# Side-chain replacements in a minibinder against Stage 0 sporulation protein M

A tryptophan near the N terminus marked this site on Stage 0 sporulation protein M from Bacillaceae. It lay in a hydrophobic helix, beside strands rich in acidic residues. All structures and binding effects described here came from computation, not laboratory measurement.

Target sequence: MWKEFFSSIGIDSVKVDTILEKQTAAPGETVKGRILLEGGQADEPIEKIQVLLYLQYEEVQEYSDFSWHDKHIEEVNIELNRNIKSGEKETIPFSIKLPENSPKTNDKHKWYIRTKVFVDQAVDPEDEDQIIVQ

Starting binder sequence: PDEFFRYLRRQFYEFLARRGIERDEEDEMRRALRQFLRKLLRRMFGSSERGRRAARMYYDELEESMERLIFEQ

Computed backbone of the complex, before any changes:
């Protein structure tokens, strides 16, 4: 059961953990945080880190059908173009601005910050955090 | 097996430490565990709509197993 998942986890690859300074933000606020990277079992080249602010919203379709949509709002790209050594830990600060006209978080509007580390491999490490717009 | 969950428990304790959450703050630990598991499952299944649906299918079992390992030991 979970043994099969264990073999599918990139346990040996770069780990990413994004920590927001706070879990809430007002419309128009600059959201700040830090990206913690930890090298895996081998040295790995990292091209860049992409930080994406997106809104997931529910929209009524035909005849009261509902569907969820992702709208990409803002994107910050941090060029690294260097190796991270096995076991090496790095902390990279970021900031990303929430638009002035951002809808508040509710049952139909959910805000996320997604971090993707671009490596020269089949799978890029990712992390995602919800932020409450209020 | 048990090695998988012991590895996850170790990762969870590091997750708490990075956020300054003490192991005797049960309500905060439970909230952090939910965050940790959502992040873990996102990594395993990806961030697509299909991946999010797949992650939800396994969340309850994973949460139950981790809660036993963390709070019943």
């Amino acid at each position: 059961m979970w043994k099969e998942f264990f073999s599918s986890i990139g346990i040996d690859s770069v780990k990413v953990d994004t920590i927001l300074e706070k879990q809430t933000a007002a419309p128009g606020e600059t959201v700040k945080g830090r990206i913690l990277l930890e090298g895996g079992q081998a040295d790995e080249p990292i091209e860049k880190i992409q930080v994406l602010l997106y809104l997931q919203y529910e929209e009524v379709q035909e005849y009261s059908d509902f569907s969820w949509h992702d709208k990409h709002i803002e994107e910050v790209n941090i060029e690294l173009n260097r190796n991270i050594k096995s076991g090496e830990k790095e902390t990279i600060p970021f900031s990303i601005k929430l638009p002035e006209n951002s809808p508040k978080t509710n049952d139909k509007h959910k805000w996320y910050i997604r971090t993707k580390v671009f490596v020269d491999q089949a799978v890029d490490p990712e992390d995602e955090d919800q932020i409450i717009v209020q | 097996p048990d090695e998988f969950f012991r590895y996850l428990r170790r990762q969870f304790y590091e997750f708490l430490a990075r956020r300054g959450i003490e192991r005797d703050e049960e309500d905060e630990m439970r909230r952090a565990l939910r965050q940790f598991l959502r992040k873990l499952l996102r990594r395993m299944f990806g961030s697509s709509e299909r991946g999010r649906r797949a992650a939800r299918m396994y969340y309850d079992e994973l949460e139950e197993s981790m809660e036993r390992l963390i709070f019943e030991q």

The binder had 73 residues and three helices. Its hydrophobic side chains gathered around target Trp2, Phe5 and Phe6, while basic ones faced the acidic strands. Each mutant was made from the parent, meaning the best design so far, and compared with it.

## Phe4 to Trp, Arg52 to Glu, Glu61 to Asp

Taken as a whole, this mutant was expected to bind far less tightly than the parent. Binder Phe4 and Glu61 had touched target Trp2, and binder Arg52 had paired with target Asp70 and Glu128. No reliable complex emerged. Reversing a charge beside those acids was a plausible cause, though not isolated.

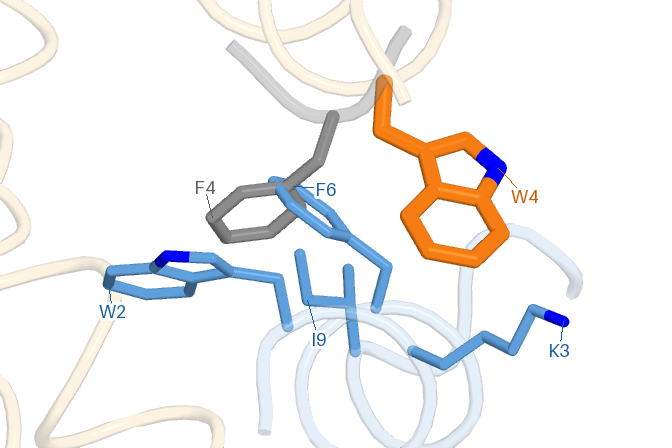
Binder Phe4 to Trp, with the old side chain gray, the new one orange, and target residues including Trp2 and Phe6 blue. Throughout, dashed lines are the polar contacts of just the one model drawn; the description keeps to bonds found in a majority of the models.

## Arg19 to Met, Glu61 to Ala

In our computational screen, these replacements were predicted to weaken binding greatly. Binder Arg19 had formed a salt bridge with target Asp17 and a hydrogen bond to the target Thr18 backbone. Methionine could supply neither, and alanine offered target Trp2 less surface. The mutant could not be placed confidently.

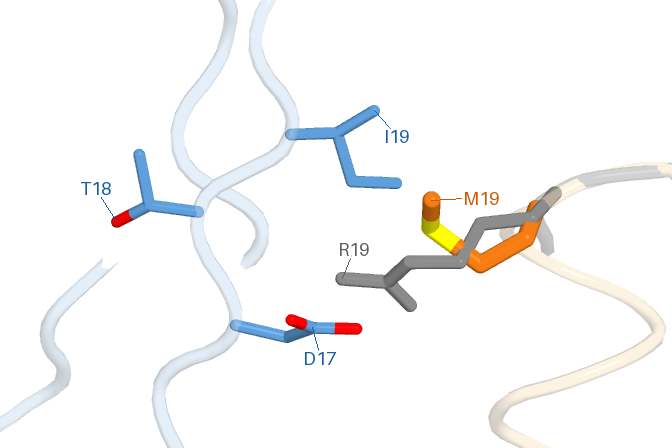
Binder Arg19 to Met, overlaid on the parent's pose, near target Asp17, Thr18 and Ile19.

## Tyr7 to Lys

Tyr7 to Lys likely made a much looser binder than the parent. The ring had rested against target Phe6 and Ile11, and without it the binding mode became uncertain. A flexible, charged side chain presumably covered this hydrophobic patch poorly.

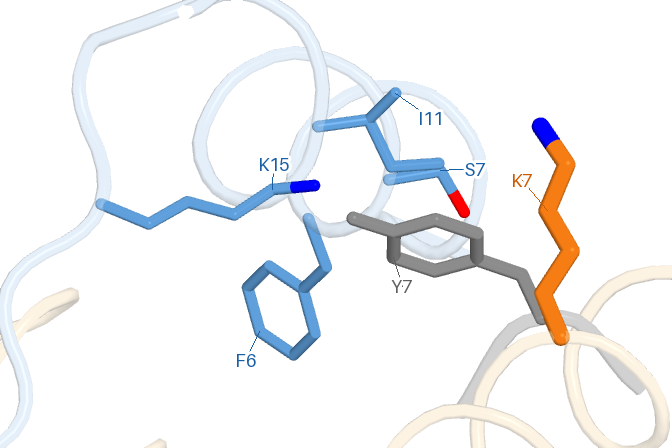
Binder Tyr7 to Lys near target Phe6, Ile11 and Lys15.

## Ser47 to Arg

Taken alone, Ser47 to Arg was expected to leave binding about as tight as the parent's. This loop serine had only grazed target Arg114 and Glu128. Arginine lay against both and paired with target Glu126, but brought like charge near Arg114, while binder Arg52 lost its bonds to target Tyr54 and Asp70. Gains and costs may have cancelled, and the parent stayed.

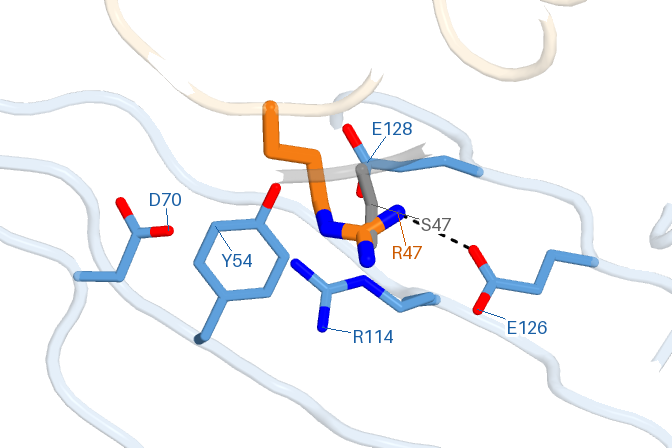
Binder Ser47 to Arg near target Arg114, Glu126 and Glu128.

## Pro1 to Arg, Phe4 to Ile, Arg42 to Asn

The screen predicted much weaker binding for this mutant. Binder Pro1 had made no steady contact, but Phe4 had met target Trp2 and Phe6, and binder Arg42 had paired with target Glu128. Without a dependable complex, loss of the ring could not be weighed against loss of that salt bridge.

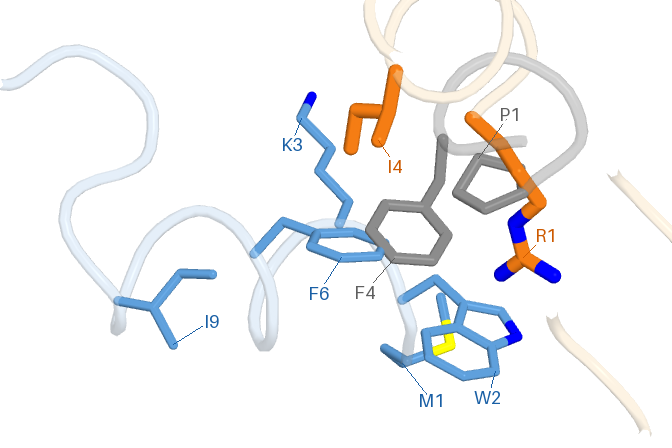
Binder Phe4 to Ile and Pro1 to Arg near target Met1, Trp2 and Phe6.

## Lys39 to His

Lys39 to His likely loosened binding severely. The lysine had bridged target Asp17, Asp127 and Asp129 and hydrogen-bonded to the target Thr18 backbone. Histidine, shorter and mostly neutral, probably could not satisfy this acidic cluster, and no convincing bound arrangement remained.

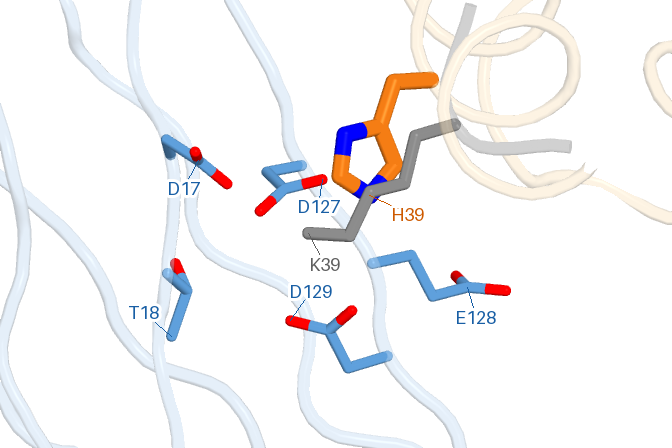
Binder Lys39 to His near target Asp17, Asp127 and Asp129.

## Ser47 to Tyr

On its own, Ser47 to Tyr was expected to give far tighter binding, and this mutant became the parent. Where serine had scarcely reached, the ring lay across target Arg114, Glu126 and Glu128. Binder Arg43 also gained contact with target Glu126 and a salt bridge to Asp127. A broad, neutral face apparently suited this mixed-charge surface better than arginine had.

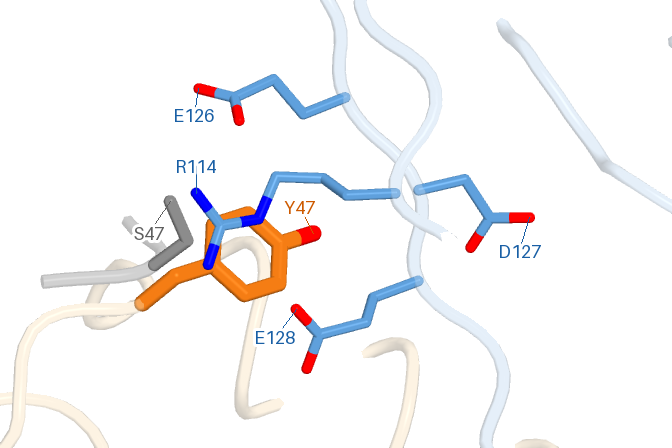
Binder Ser47 to Tyr near target Arg114, Glu126 and Glu128.

## Lys39 to Arg, Phe45 to Asn, Glu49 to Arg

In the screen, this combination was predicted to weaken binding sharply. Binder Lys39 had occupied the target's aspartate cluster, while binder Phe45 and Glu49 had touched target Phe5 and Trp68, respectively. The mutant had no trustworthy placement. Arginine may have fitted the cluster poorly despite its charge, but either accompanying replacement could have been responsible.

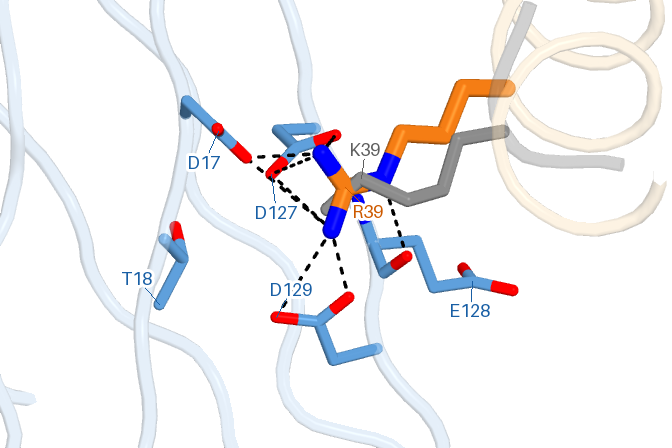
Binder Lys39 to Arg near target Asp17, Asp127 and Asp129.

## Met44 to Ile, Tyr47 to Phe, Glu61 to Pro

These replacements likely made the binder neither tighter nor looser, and were not kept. Isoleucine preserved contact with target Phe5 and Ile9. Phenylalanine covered the same target residues as tyrosine, plus Asp127, while proline gave up glutamate's hydrogen bond and packing with target Trp2. Both the tyrosine hydroxyl and the glutamate therefore seemed dispensable.

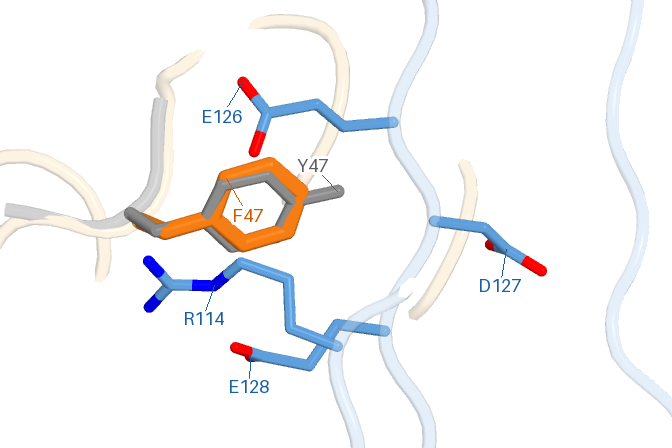
Binder Tyr47 to Phe near target Arg114, Glu126, Asp127 and Glu128.

## Glu3 to Pro, Gln11 to Glu

Taken together, these replacements were expected to tighten binding, and both were carried forward. Binder Gln11 had only brushed target Lys15, whereas glutamate formed a salt bridge with it. Binder position 3 stayed at the fringe of target Phe6, and binder Phe4 and Glu61 gained contacts with target Ile9 and Met1, respectively. The charge pair was the simplest explanation, although proline could have contributed.

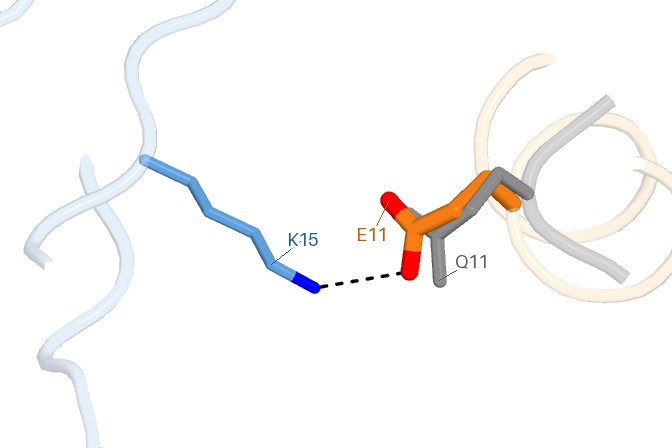
Binder Gln11 to Glu near target Lys15.

## Leu40 to Phe, Leu69 to Val, Ile70 to Val

Our screen predicted essentially unchanged binding for this mutant, so the parent remained. Unlike leucine, binder Phe40 reached target Ile9, while binder positions 69 and 70 stayed off the interface. Binder Phe4 lost contact with target Phe5, suggesting that packing had merely been redistributed.

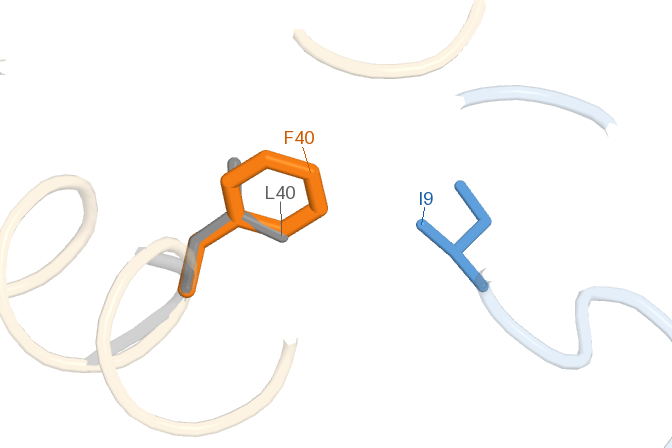
Binder Leu40 to Phe near target Ile9.

## Leu40 to Phe, Met44 to Val

This pair likely left the binder about as tight as the parent, and was not adopted. Binder Phe40 newly met target Phe5 and Ile9, and valine kept methionine's contact with target Phe5. Binder Phe4, however, lost target Ile9. Again, extra bulk here seemed only to exchange contacts.

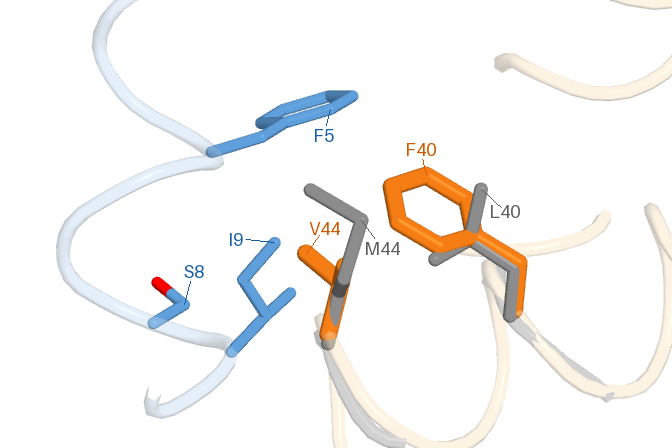
Binder Met44 to Val and Leu40 to Phe near target Phe5, Ser8 and Ile9.

## Arg52 to Ser, Glu61 to Ala, Leu62 to Trp

As a whole, this mutant was expected to bind far less tightly than the parent. Serine lost arginine's hydrogen bond to target Tyr54 and its contact with Gln56. Binder positions 61 and 62 both left target Trp2, as did binder Phe5, and the new tryptophan only skimmed target Phe5. Losses in either region could have explained the decline.

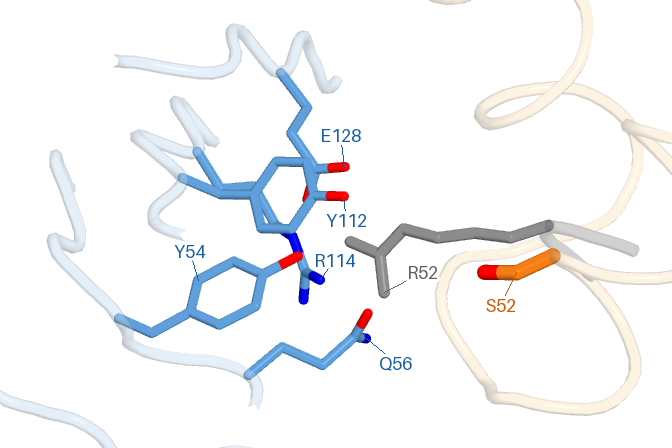
Binder Arg52 to Ser near target Tyr54, Gln56 and Arg114.

## Tyr47 to Phe, Arg52 to Lys, Glu61 to Pro

In our screen, this set was predicted to strengthen binding, and all three replacements entered the parent. Binder Lys52 kept the hydrogen bond to target Tyr54, met Tyr112 and paired with Glu128, without arginine's close approach to target Arg114. Binder Phe47 retained the ring contacts and gained a backbone hydrogen bond with target Gln56, while proline abandoned target Met1 and Trp2. The replacements at 47 and 61 had appeared in a neutral mutant earlier, which pointed toward lysine without isolating it.

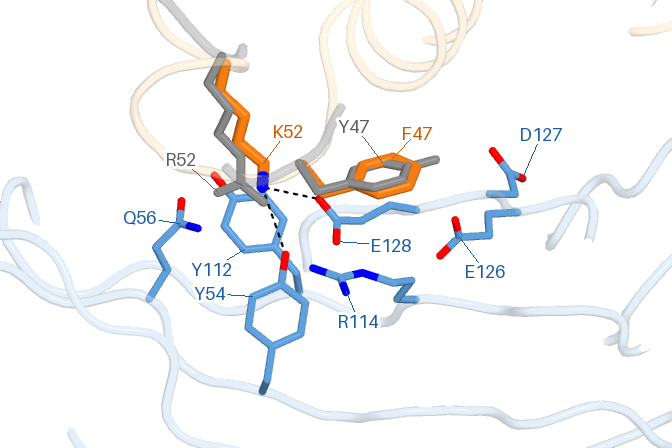
Binder Tyr47 to Phe and Arg52 to Lys near target Tyr54, Gln56, Tyr112, Arg114 and Glu128.

## Phe4 to Ile, Leu41 to Met

These replacements likely produced a looser binder than the parent. Isoleucine kept phenylalanine's contact with target Phe6 but lost Trp2, and binder position 41 had no steady contact before or after. Binder Leu8, Leu40 and Met44 gained contact with target Phe6 as binder Tyr7 lost it. The smaller side chain may have been unable to span the aromatic patch.

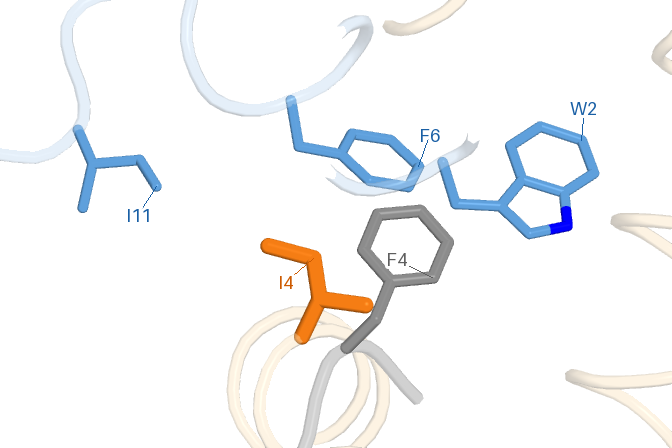
Binder Phe4 to Ile near target Trp2, Phe6 and Ile11.

## Phe47 to Tyr, Ser48 to Gly, Ala54 to Leu

Together, these replacements were expected to leave binding far weaker. Tyrosine kept the ring contacts but lacked the backbone hydrogen bond with target Gln56, and glycine lost serine's light touch there. Binder position 54 remained off the interface, while binder Lys52 lost target Tyr54 and Tyr112. Since tyrosine had served well earlier, glycine or leucine may have disturbed the loop and adjoining helix.

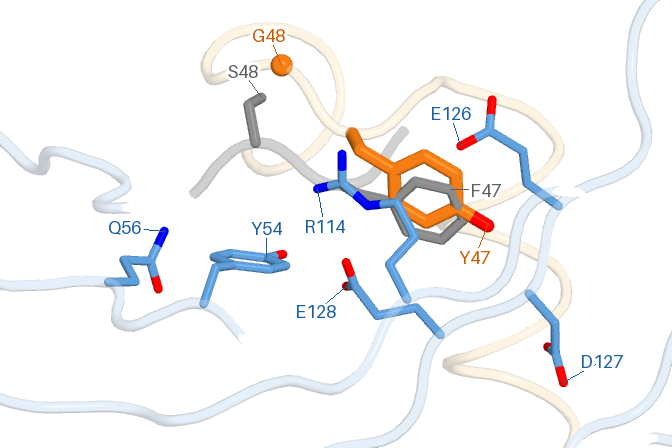
Binder Phe47 to Tyr and Ser48 to Gly near target Tyr54, Gln56, Arg114 and Glu128.

## Gln35 to Thr

In the screen, Gln35 to Thr was predicted to leave binding about unchanged, and the parent was retained. Threonine lost glutamine's hydrogen bond to target Asp129 and made no steady contact in return. That bond apparently contributed little.

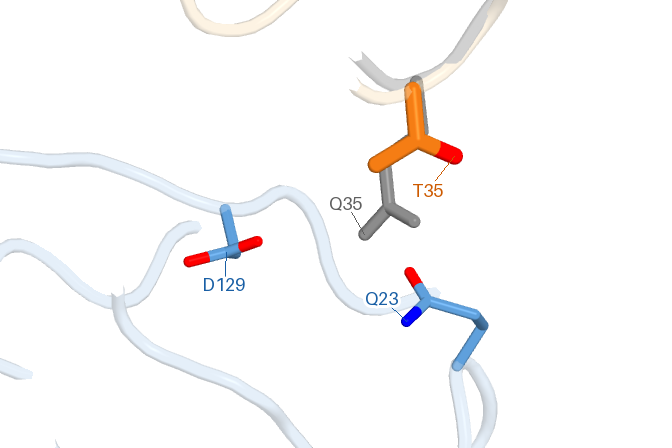
Binder Gln35 to Thr near target Gln23 and Asp129.

## Lys52 to Thr

Lys52 to Thr likely made a far looser binder. Threonine retained none of lysine's contacts with target Tyr54, Tyr112 and Glu128, and binder Phe47 and Glu49 lost their interactions with target Gln56. This single replacement suggested that the position needed reach and positive charge, consistent with the earlier mutants carrying glutamate or serine.

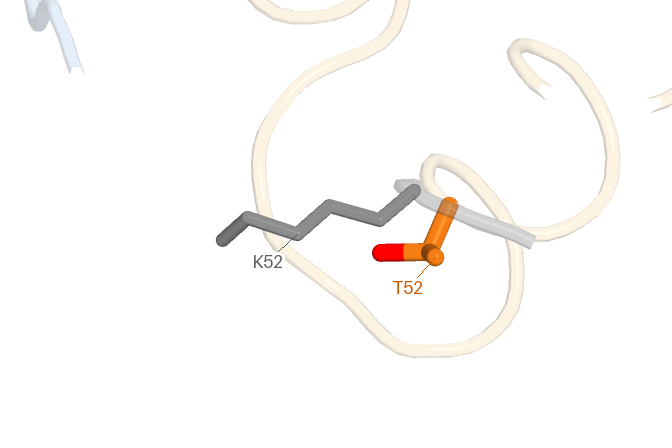
Binder Lys52 to Thr, with the parent overlaid on the mutant's pose and no target residue close enough to draw.

## Tyr7 to Arg, Arg42 to Lys

Taken as a pair, these replacements were expected to give far weaker binding than the parent's. Arginine lost tyrosine's packing against target Phe6 and hardly reached Ile11. Binder position 42 went from glancing contacts to a salt bridge with target Glu128, but binder Glu11 lost its bridge to target Lys15. Given the Tyr7 to Lys result, removal of the ring was the likelier cause.

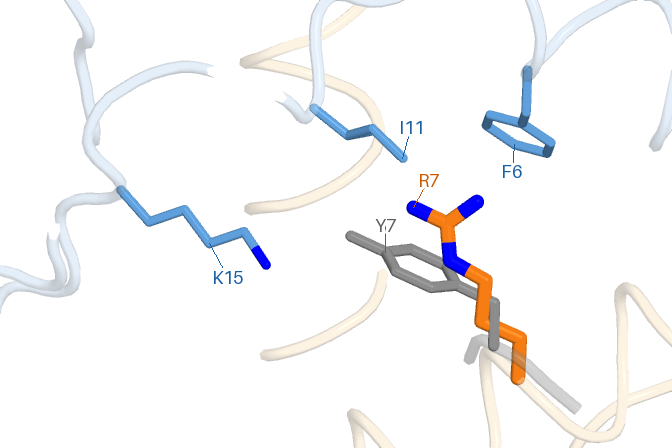
Binder Tyr7 to Arg near target Phe6, Ile11 and Lys15.

## The final design and the target's preferences

The best design carried Glu3 to Pro, Gln11 to Glu, Ser47 to Phe, Arg52 to Lys and Glu61 to Pro. It was predicted to bind far better than the starting binder, with a confidently modelled interface.

Final binder sequence: PDPFFRYLRREFYEFLARRGIERDEEDEMRRALRQFLRKLLRRMFGFSERGKRAARMYYDPLEESMERLIFEQ

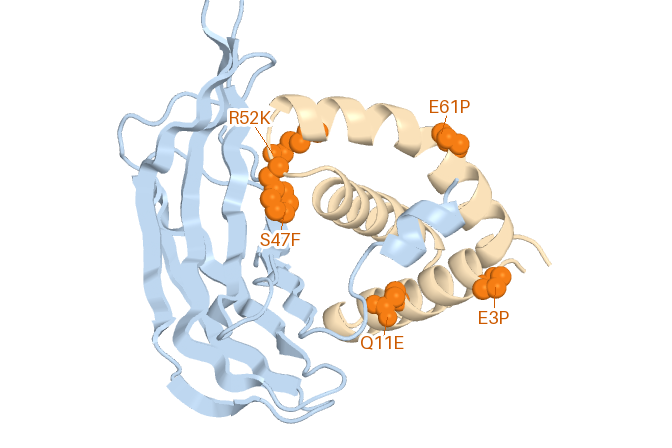
The final complex, with the target pale blue, the binder pale orange and side chains differing from the start as orange spheres.

The predictions favored aromatic rings at binder positions 4 and 7, covering target Trp2, Phe6 and Ile11, and a neutral ring at binder position 47, across target Arg114, Glu126 and Glu128. They also favored binder Lys39 in the target's aspartate cluster and binder Lys52 reaching target Tyr54, Tyr112 and Glu128. An acid at binder position 11, opposite target Lys15, probably helped, although positions 4 and 11 were only ever changed alongside others.

The predictions disfavored basic residues at binder position 7 and shorter, uncharged ones at 39 or 52. Added bulk at 40 brought no evident gain, and the contacts of binder Gln35 and Glu61 appeared expendable. Overall, they favored rings on the target's hydrophobic and mixed-charge surfaces, with long, positive side chains directed into its acidic patches and clear of target Arg114.